# Substitutions in a minibinder against a Halorubrum PadR-like regulator

The target is a transcriptional regulator of the PadR-like family from Halorubrum.

Target sequence: MSSPTESNAISLADLSATHRDLLWVLSQTGPSETGPLHHVLTNYYTDGIDQTRVSDTIEELIERNLVTKHTHDTTEYRLTESARRALSARQAWQAGTRTAEGGHK

Starting binder: QSLKERLADVFKRLINKFGKYAKEIYEIIKKKKLTEQQLKNIIKLLKEIEKLPVSPEIFKAAFERWKKEGGNSIISFELNLLDAKEAYEKALQ

In silico complex, binder last:
Amino acid sequence: MSSPTESNAISLADLSATHRDLLWVLSQTGPSETGPLHHVLTNYYTDGIDQTRVSDTIEELIERNLVTKHTHDTTEYRLTESARRALSARQAWQAGTRTAEGGHK
Amino acid sequence: QSLKERLADVFKRLINKFGKYAKEIYEIIKKKKLTEQQLKNIIKLLKEIEKLPVSPEIFKAAFERWKKEGGNSIISFELNLLDAKEAYEKALQ
Repeated sequence: MSSPTESNAISLADLSATHRDLLWVLSQTGPSETGPLHHVLTNYYTDGIDQTRVSDTIEELIERNLVTKHTHDTTEYRLTESARRALSARQAWQAGTRTAEGGHK
Repeated sequence: QSLKERLADVFKRLINKFGKYAKEIYEIIKKKKLTEQQLKNIIKLLKEIEKLPVSPEIFKAAFERWKKEGGNSIISFELNLLDAKEAYEKALQ
């Protein structure tokens, strides 16, 4: 059995808000531990977010093959190739928007 | 000017473009006790949202999703705008 449509990036639209936010944060920070990720997310969340919810979200992203756990000196979380591809397709769309407006970022 | 004045200014422009949905977001946010860092981050994202070429229909769809998700994260609202625009364009094909 083959999957001729595999070349398309995985859609991020079906993920929960926290899952997408965490992927976005990782794309901005690079590899990060849970604590720093929680800190960054809290600054964008008007009611804050529990560190337990961040940890649970990371585990779900690992199960979906969007995040990998790397243990070198410390435990760090990184985007997988699948996540980078999904974000890149979306970032190309955002870049076209930003280029038309003169670079808001 | 103060961060709260800058927040009100950007929302005045958003309300001009998107009407009641932007007004409802403003009323939700202004009732929160936000730190200076939260306000700075939110204002930055709202200015990015203001520049996106999205229709009021897409804005409404992103707002409705955002409310269902708890209306807590401004990152999520901008991401909902982009996702709604993509979905709408695919449905037109």

Nothing here is measured; all structures and outcomes are computed predictions.

## Variant 1

Binder E69 forms a salt bridge with target R20, and binder L82 rests against target W93 and Q94. Introduced together, E to I at position 69 and L to M at position 82 give a predicted affinity that is severely compromised. The complex cannot be modelled reliably, so contacts cannot assign blame. The starting binder remains the working design.

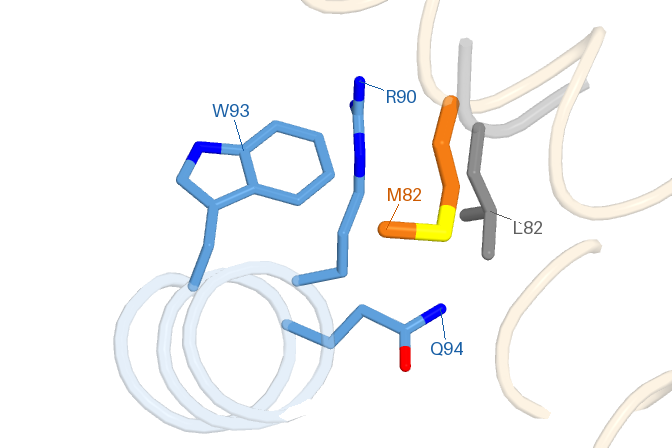
L to M at position 82 near target R90, W93 and Q94, with the old side chain gray, the new one orange and target residues blue. The close-ups each come from a single predicted structure, whose polar contacts are dashed; a bond that most other predictions lack is treated as absent in the text.

## Variant 2

A single change is made at the residue paired with target R20: E to D at position 69. The predicted outcome for binding is essentially no change, and E69 stays. The shorter acid touches target A17 and gives up the salt bridge, suggesting that this pairing is dispensable.

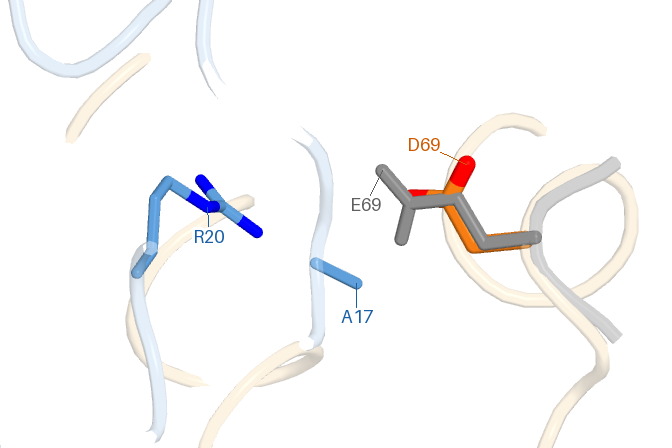
E to D at position 69, with target A17 and R20.

## Variant 3

I to L at position 25, a helix 2 site without stable target contact: probable improvement in modelled binding. L25 makes no lasting contact either, although binder I74 now meets target T46. The reshaped side chain may act through the binder's internal packing. This becomes the working design.

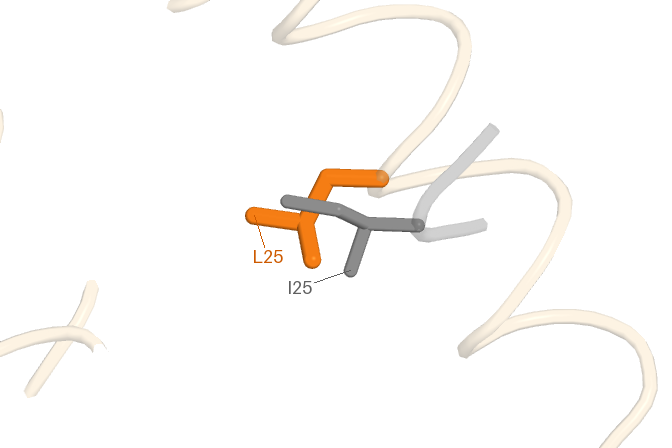
I to L at position 25, with no target residue close enough to draw.

## Variant 4

Binder K4 in helix 1 has no regular target partner, while L45 in helix 3 lies against target Y44. K to E at position 4 and L to K at position 45 give a predicted affinity that is improved, and both are kept.

E4 stays off the interface, K45 reaches target W24 as well as Y44, and binder I74 shifts its packing from target T46 to Y44. Lysine's long chain may suit these aromatic rings, but neither substitution is tested alone.

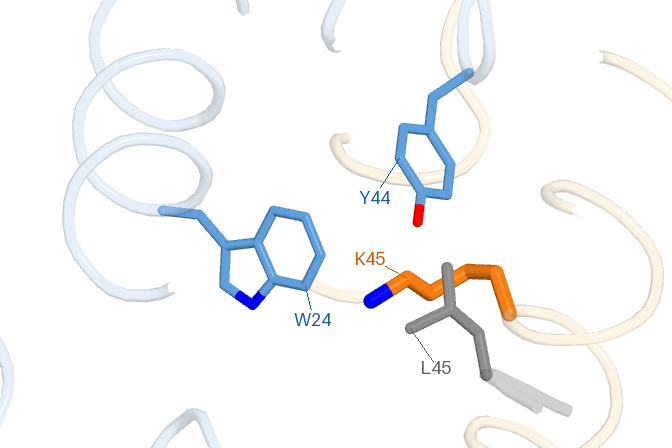
L to K at position 45, with target W24 and Y44.

## Variant 5

Two residues currently lacking stable target contact change: E to I at position 48 in helix 3, and P to L at position 53 in the following loop. The predicted outcome is a decline, and neither is kept. L53 reaches target T97, while I48 gains no partner. Losing proline's rigidity or a surface charge may outweigh the added contact.

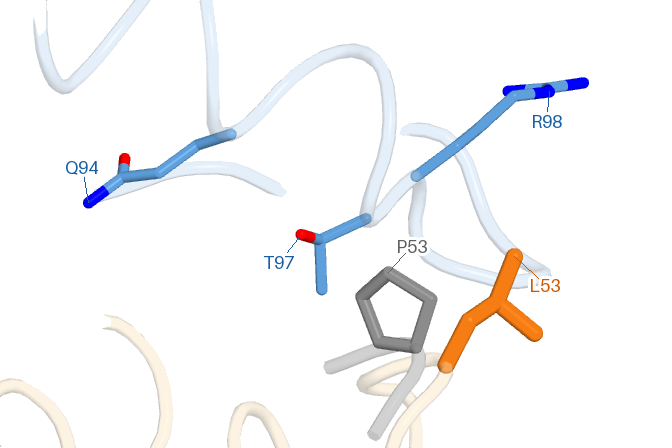
P to L at position 53, with target Q94, T97 and R98.

## Variant 6

Binder K44 in helix 3 makes no persistent target contact; I75 in helix 5 sits against target D21, W24 and Y44. K to R at position 44 with I to L at position 75: probable impairment of modelled binding.

R44 hydrogen-bonds to target Y44, L75 keeps the same neighbors, and contacts appear elsewhere with target W93 and Q94. These gains do not explain the decline. The pair is dropped.

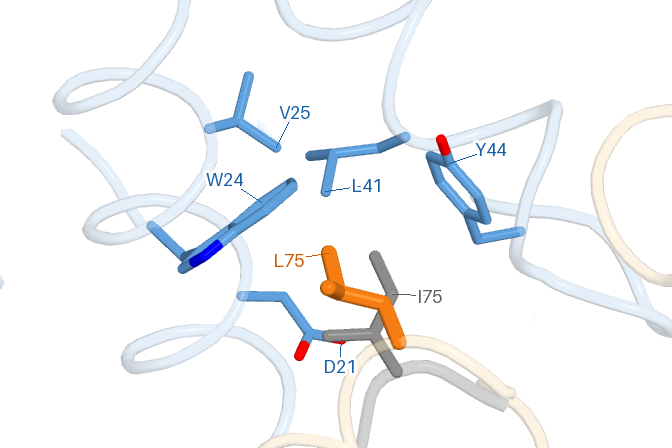
I to L at position 75, with target D21, W24 and Y44.

## Variant 7

Binder K45 and I75 both touch target W24 and Y44, and I75 also meets target D21. K to F at position 45 and I to L at position 75 give a predicted affinity that is badly compromised, so neither is adopted.

F45 retains both aromatic partners, but binder L75 and I74 no longer lie against target Y44. The new side chains may fit poorly together in this background.

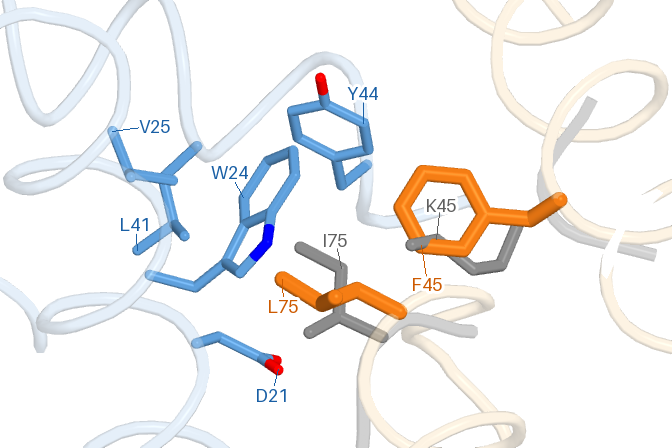
I to L at position 75 and K to F at position 45, with target D21, W24 and Y44.

## Variant 8

Two loop changes are made: L to W at position 34 and N to L at position 72. L34 touches target T46, while N72 lies against target Y45 and D47 and hydrogen-bonds along target T46 to G48. The predicted outcome is a steep decline, and both are discarded.

W34 still meets target T46, but L72 keeps only target Y45. The binder shifts, and its I74 loses a backbone hydrogen bond to target Y44. Leucine's lack of polar groups, tryptophan's bulk or both could be responsible.

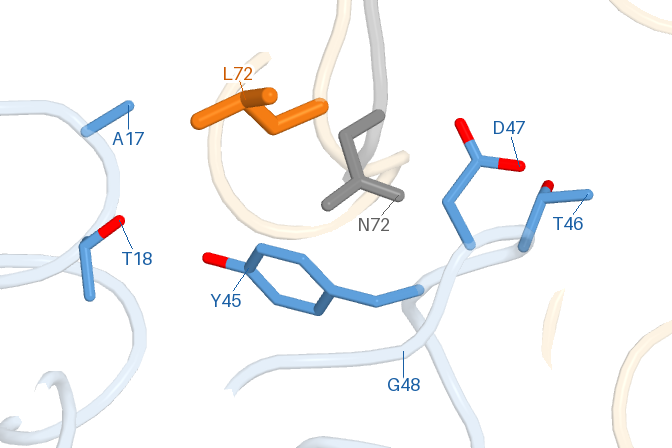
N to L at position 72, with target Y45, T46, D47 and G48.

## Variant 9

Binder Q38 in helix 3 hydrogen-bonds to the target backbone at T42 and Y45 and touches target N43; binder loop residue V54 has no stable partner. Q to R at position 38 with V to I at position 54: a probable wash in predicted binding.

R38 loses only the bond to target Y45, perhaps offset by a new one from binder N41 to the backbone of target N43. The working design stands.

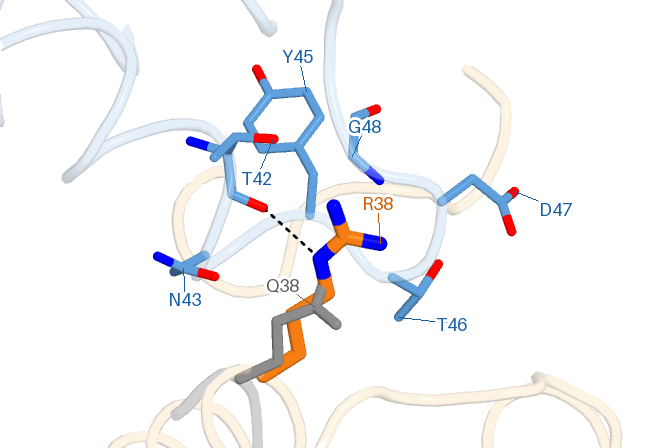
Q to R at position 38, with target T42, N43 and Y45.

## Variant 10

In binder helix 5, I75 contacts target D21, W24 and Y44, while E78 has no consistent partner. I to L at position 75 and E to Y at position 78 give a predicted affinity that is improved. Both enter the working design.

L75 keeps the same neighbors, Y78 makes no lasting target contact, and binder N72 stops touching target D47. The contacts leave the gain unexplained; tyrosine might help position the helix.

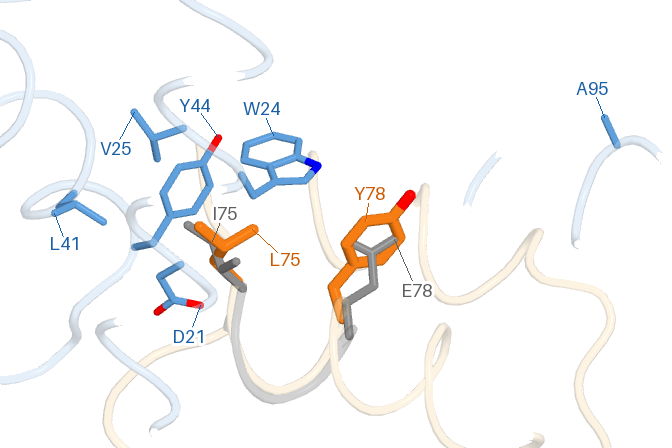
I to L at position 75 and E to Y at position 78, with target D21, W24, Y44 and A95.

## Variant 11

Helix 3 receives two changes: K to F at position 45, which now touches only target Y44, and K to S at position 51, which is off the interface. The predicted outcome is no real change, and both lysines stay. F45 adds target W24 and S51 gains nothing, so extra aromatic contact seems to offer little.

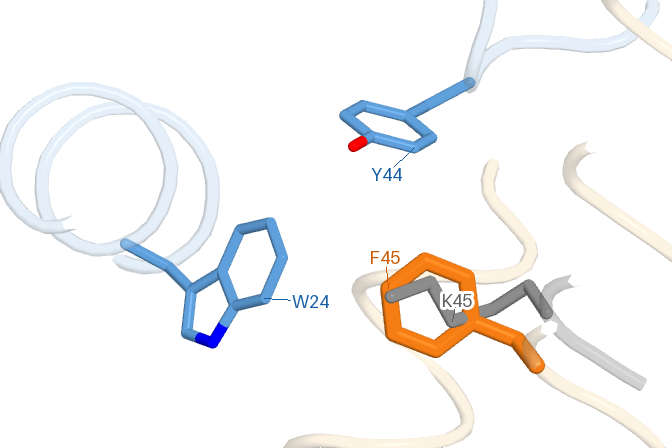
K to F at position 45, with target W24 and Y44.

## Variant 12

Binder Q37 in helix 3 grazes target N43; binder N72 leans on target Y45 and bonds through its backbone to target T46. Q to N at position 37 with N to T at position 72: a probable wash in modelled binding.

N37 remains peripheral. T72 loses target Y45 but preserves the backbone hydrogen bonds, which may be what matters here. Neither is carried forward.

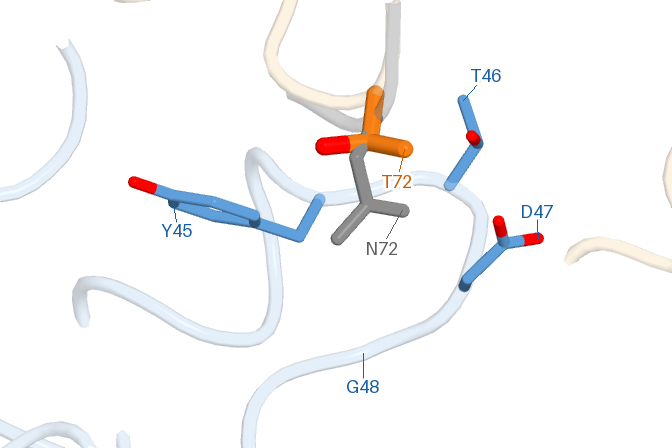
N to T at position 72, with target Y45, T46, D47 and G48.

## Variant 13

Binder S76 in helix 5 hydrogen-bonds through its backbone to target D21. S to A at position 76 gives a predicted affinity that is conserved. Alanine makes the same bond, so the hydroxyl appears unnecessary. The working design keeps S76.

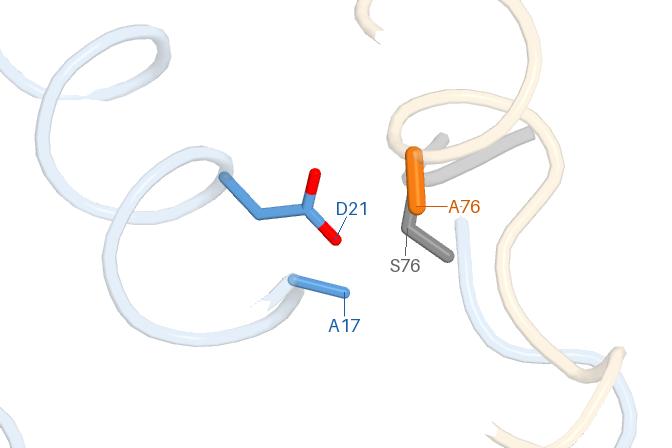
S to A at position 76, with target A17 and D21.

## Variant 14

Two changes are made: N to L at position 72 and I to P at position 74. The old residues pair backbone to backbone with target T46 and Y44, respectively. The predicted outcome is a large decline, and the variant is dropped.

L72 retains part of the bonding to target T46, P74 only brushes target Y44 and T46, and binder S73 loses its hydrogen bond to target D21. Proline has no amide hydrogen to donate, which plausibly breaks the backbone pairing, though leucine may contribute to the decline.

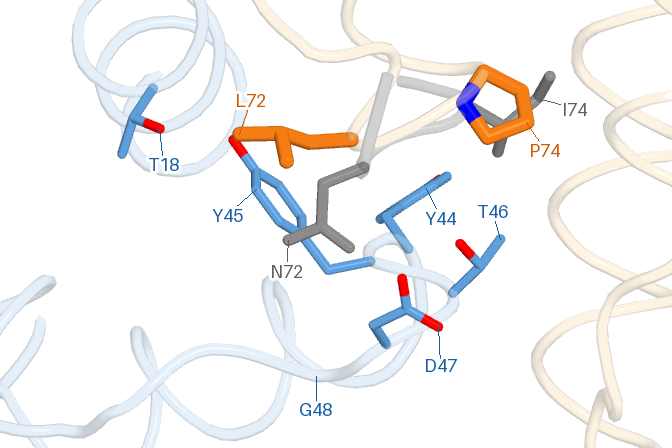
N to L at position 72 and I to P at position 74, with target Y44, Y45 and T46.

## Variant 15

K to R at position 44, where lysine has no stable target contact: a probable wash in predicted binding. Arginine finds no lasting partner either and is not kept. This sequence differs from variant 6 only by having Y78, yet fares better, pointing to a benefit from that tyrosine.

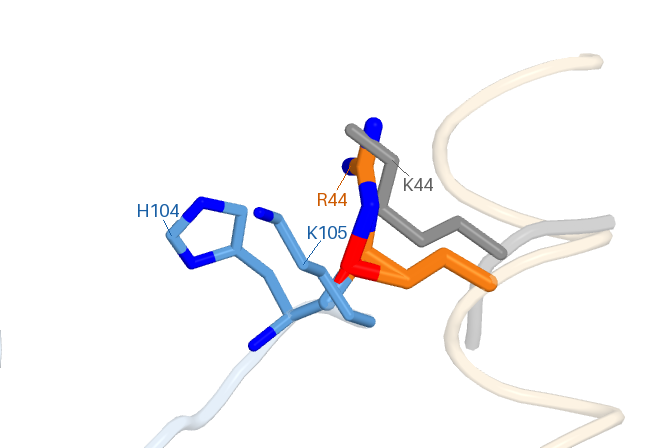
K to R at position 44, with target H104 and K105.

## Variant 16

Binder R65 in helix 4 bonds to the backbone of target A13, close to the like charge of target R20. Binder L79 in helix 5 rests on target R20 and W24. R to K at position 65 and L to D at position 79 give a predicted affinity that is severely compromised; both are rejected.

K65 loses stable contact. D79 forms salt bridges with target R20 and R90 but sits near the negative target D21, while binder E69 and N80 lose their links to target R20. Repulsion and lost nonpolar packing may outweigh the new bridges, although position 65 could share the blame.

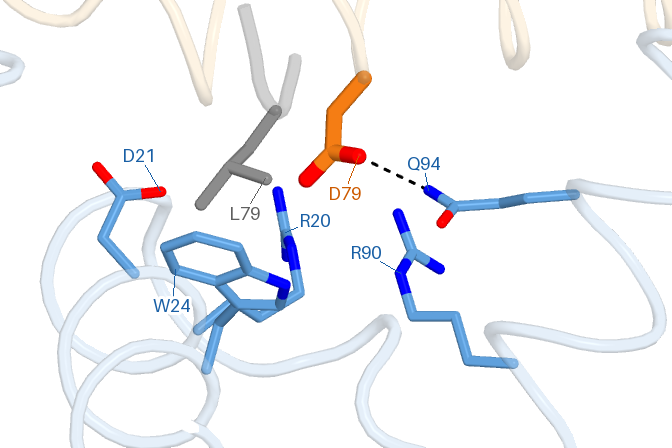
L to D at position 79, with target R20, D21, W24 and R90.

## Variant 17

One change is made at a residue lying against target Y44: K to F at position 45. The predicted outcome is no appreciable change, and K45 stays.

F45 adds target W24, and binder N41 bonds to the backbone of target N43, without evident benefit. Only Y78 separates this sequence from the much poorer variant 7, suggesting that it helps the binder accommodate F45 with L75.

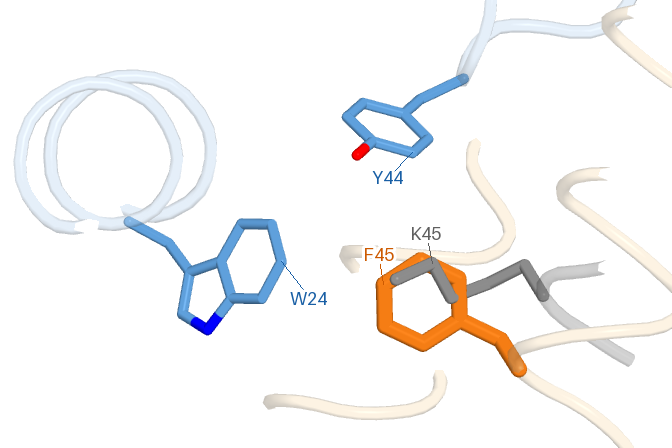
K to F at position 45, with target W24 and Y44.

## The final design and what the target wants

The best design is variant 10, predicted to bind far better than the start. It carries E4, L25, K45, L75 and Y78.

Final sequence: QSLEERLADVFKRLINKFGKYAKELYEIIKKKKLTEQQLKNIIKKLKEIEKLPVSPEIFKAAFERWKKEGGNSILSFYLNLLDAKEAYEKALQ

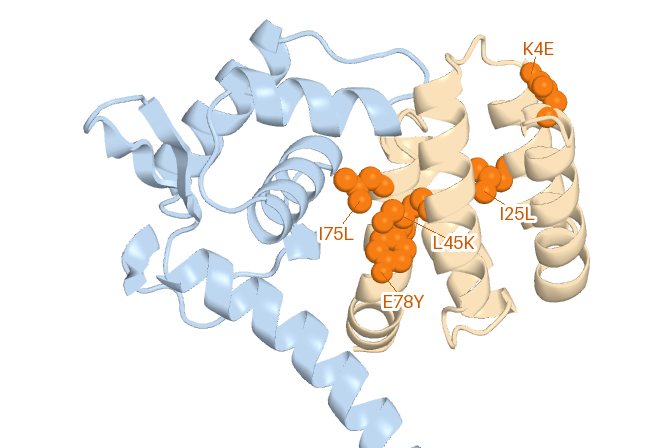
The final complex, with the target pale blue, the binder pale orange and side chains that differ from the start as orange spheres.

The predictions favor nonpolar side chains at binder positions 75 and 79, against the target patch around W24 and Y44. Beside them, position 45 takes lysine or, with Y78 present, phenylalanine. Binder L25 and Y78 help without stable target contact.

Backbone hydrogen bonds from binder positions 72, 74 and 76 to target T46, Y44 and D21 appear to anchor the interface. Small polar N or T suits position 72, and S or A suits 76. Around these, the favored design pairs binder E69 and D83 with target R20 and R90, and binder K32 with target D47, while binder Q38, S73 and N80 add hydrogen bonds.

The predictions disfavor variants carrying I69, L72, P74 or D79 in the binder, though each is seen only alongside another substitution. Preserving backbone bonds and nonpolar packing appears more useful than simply adding contacts.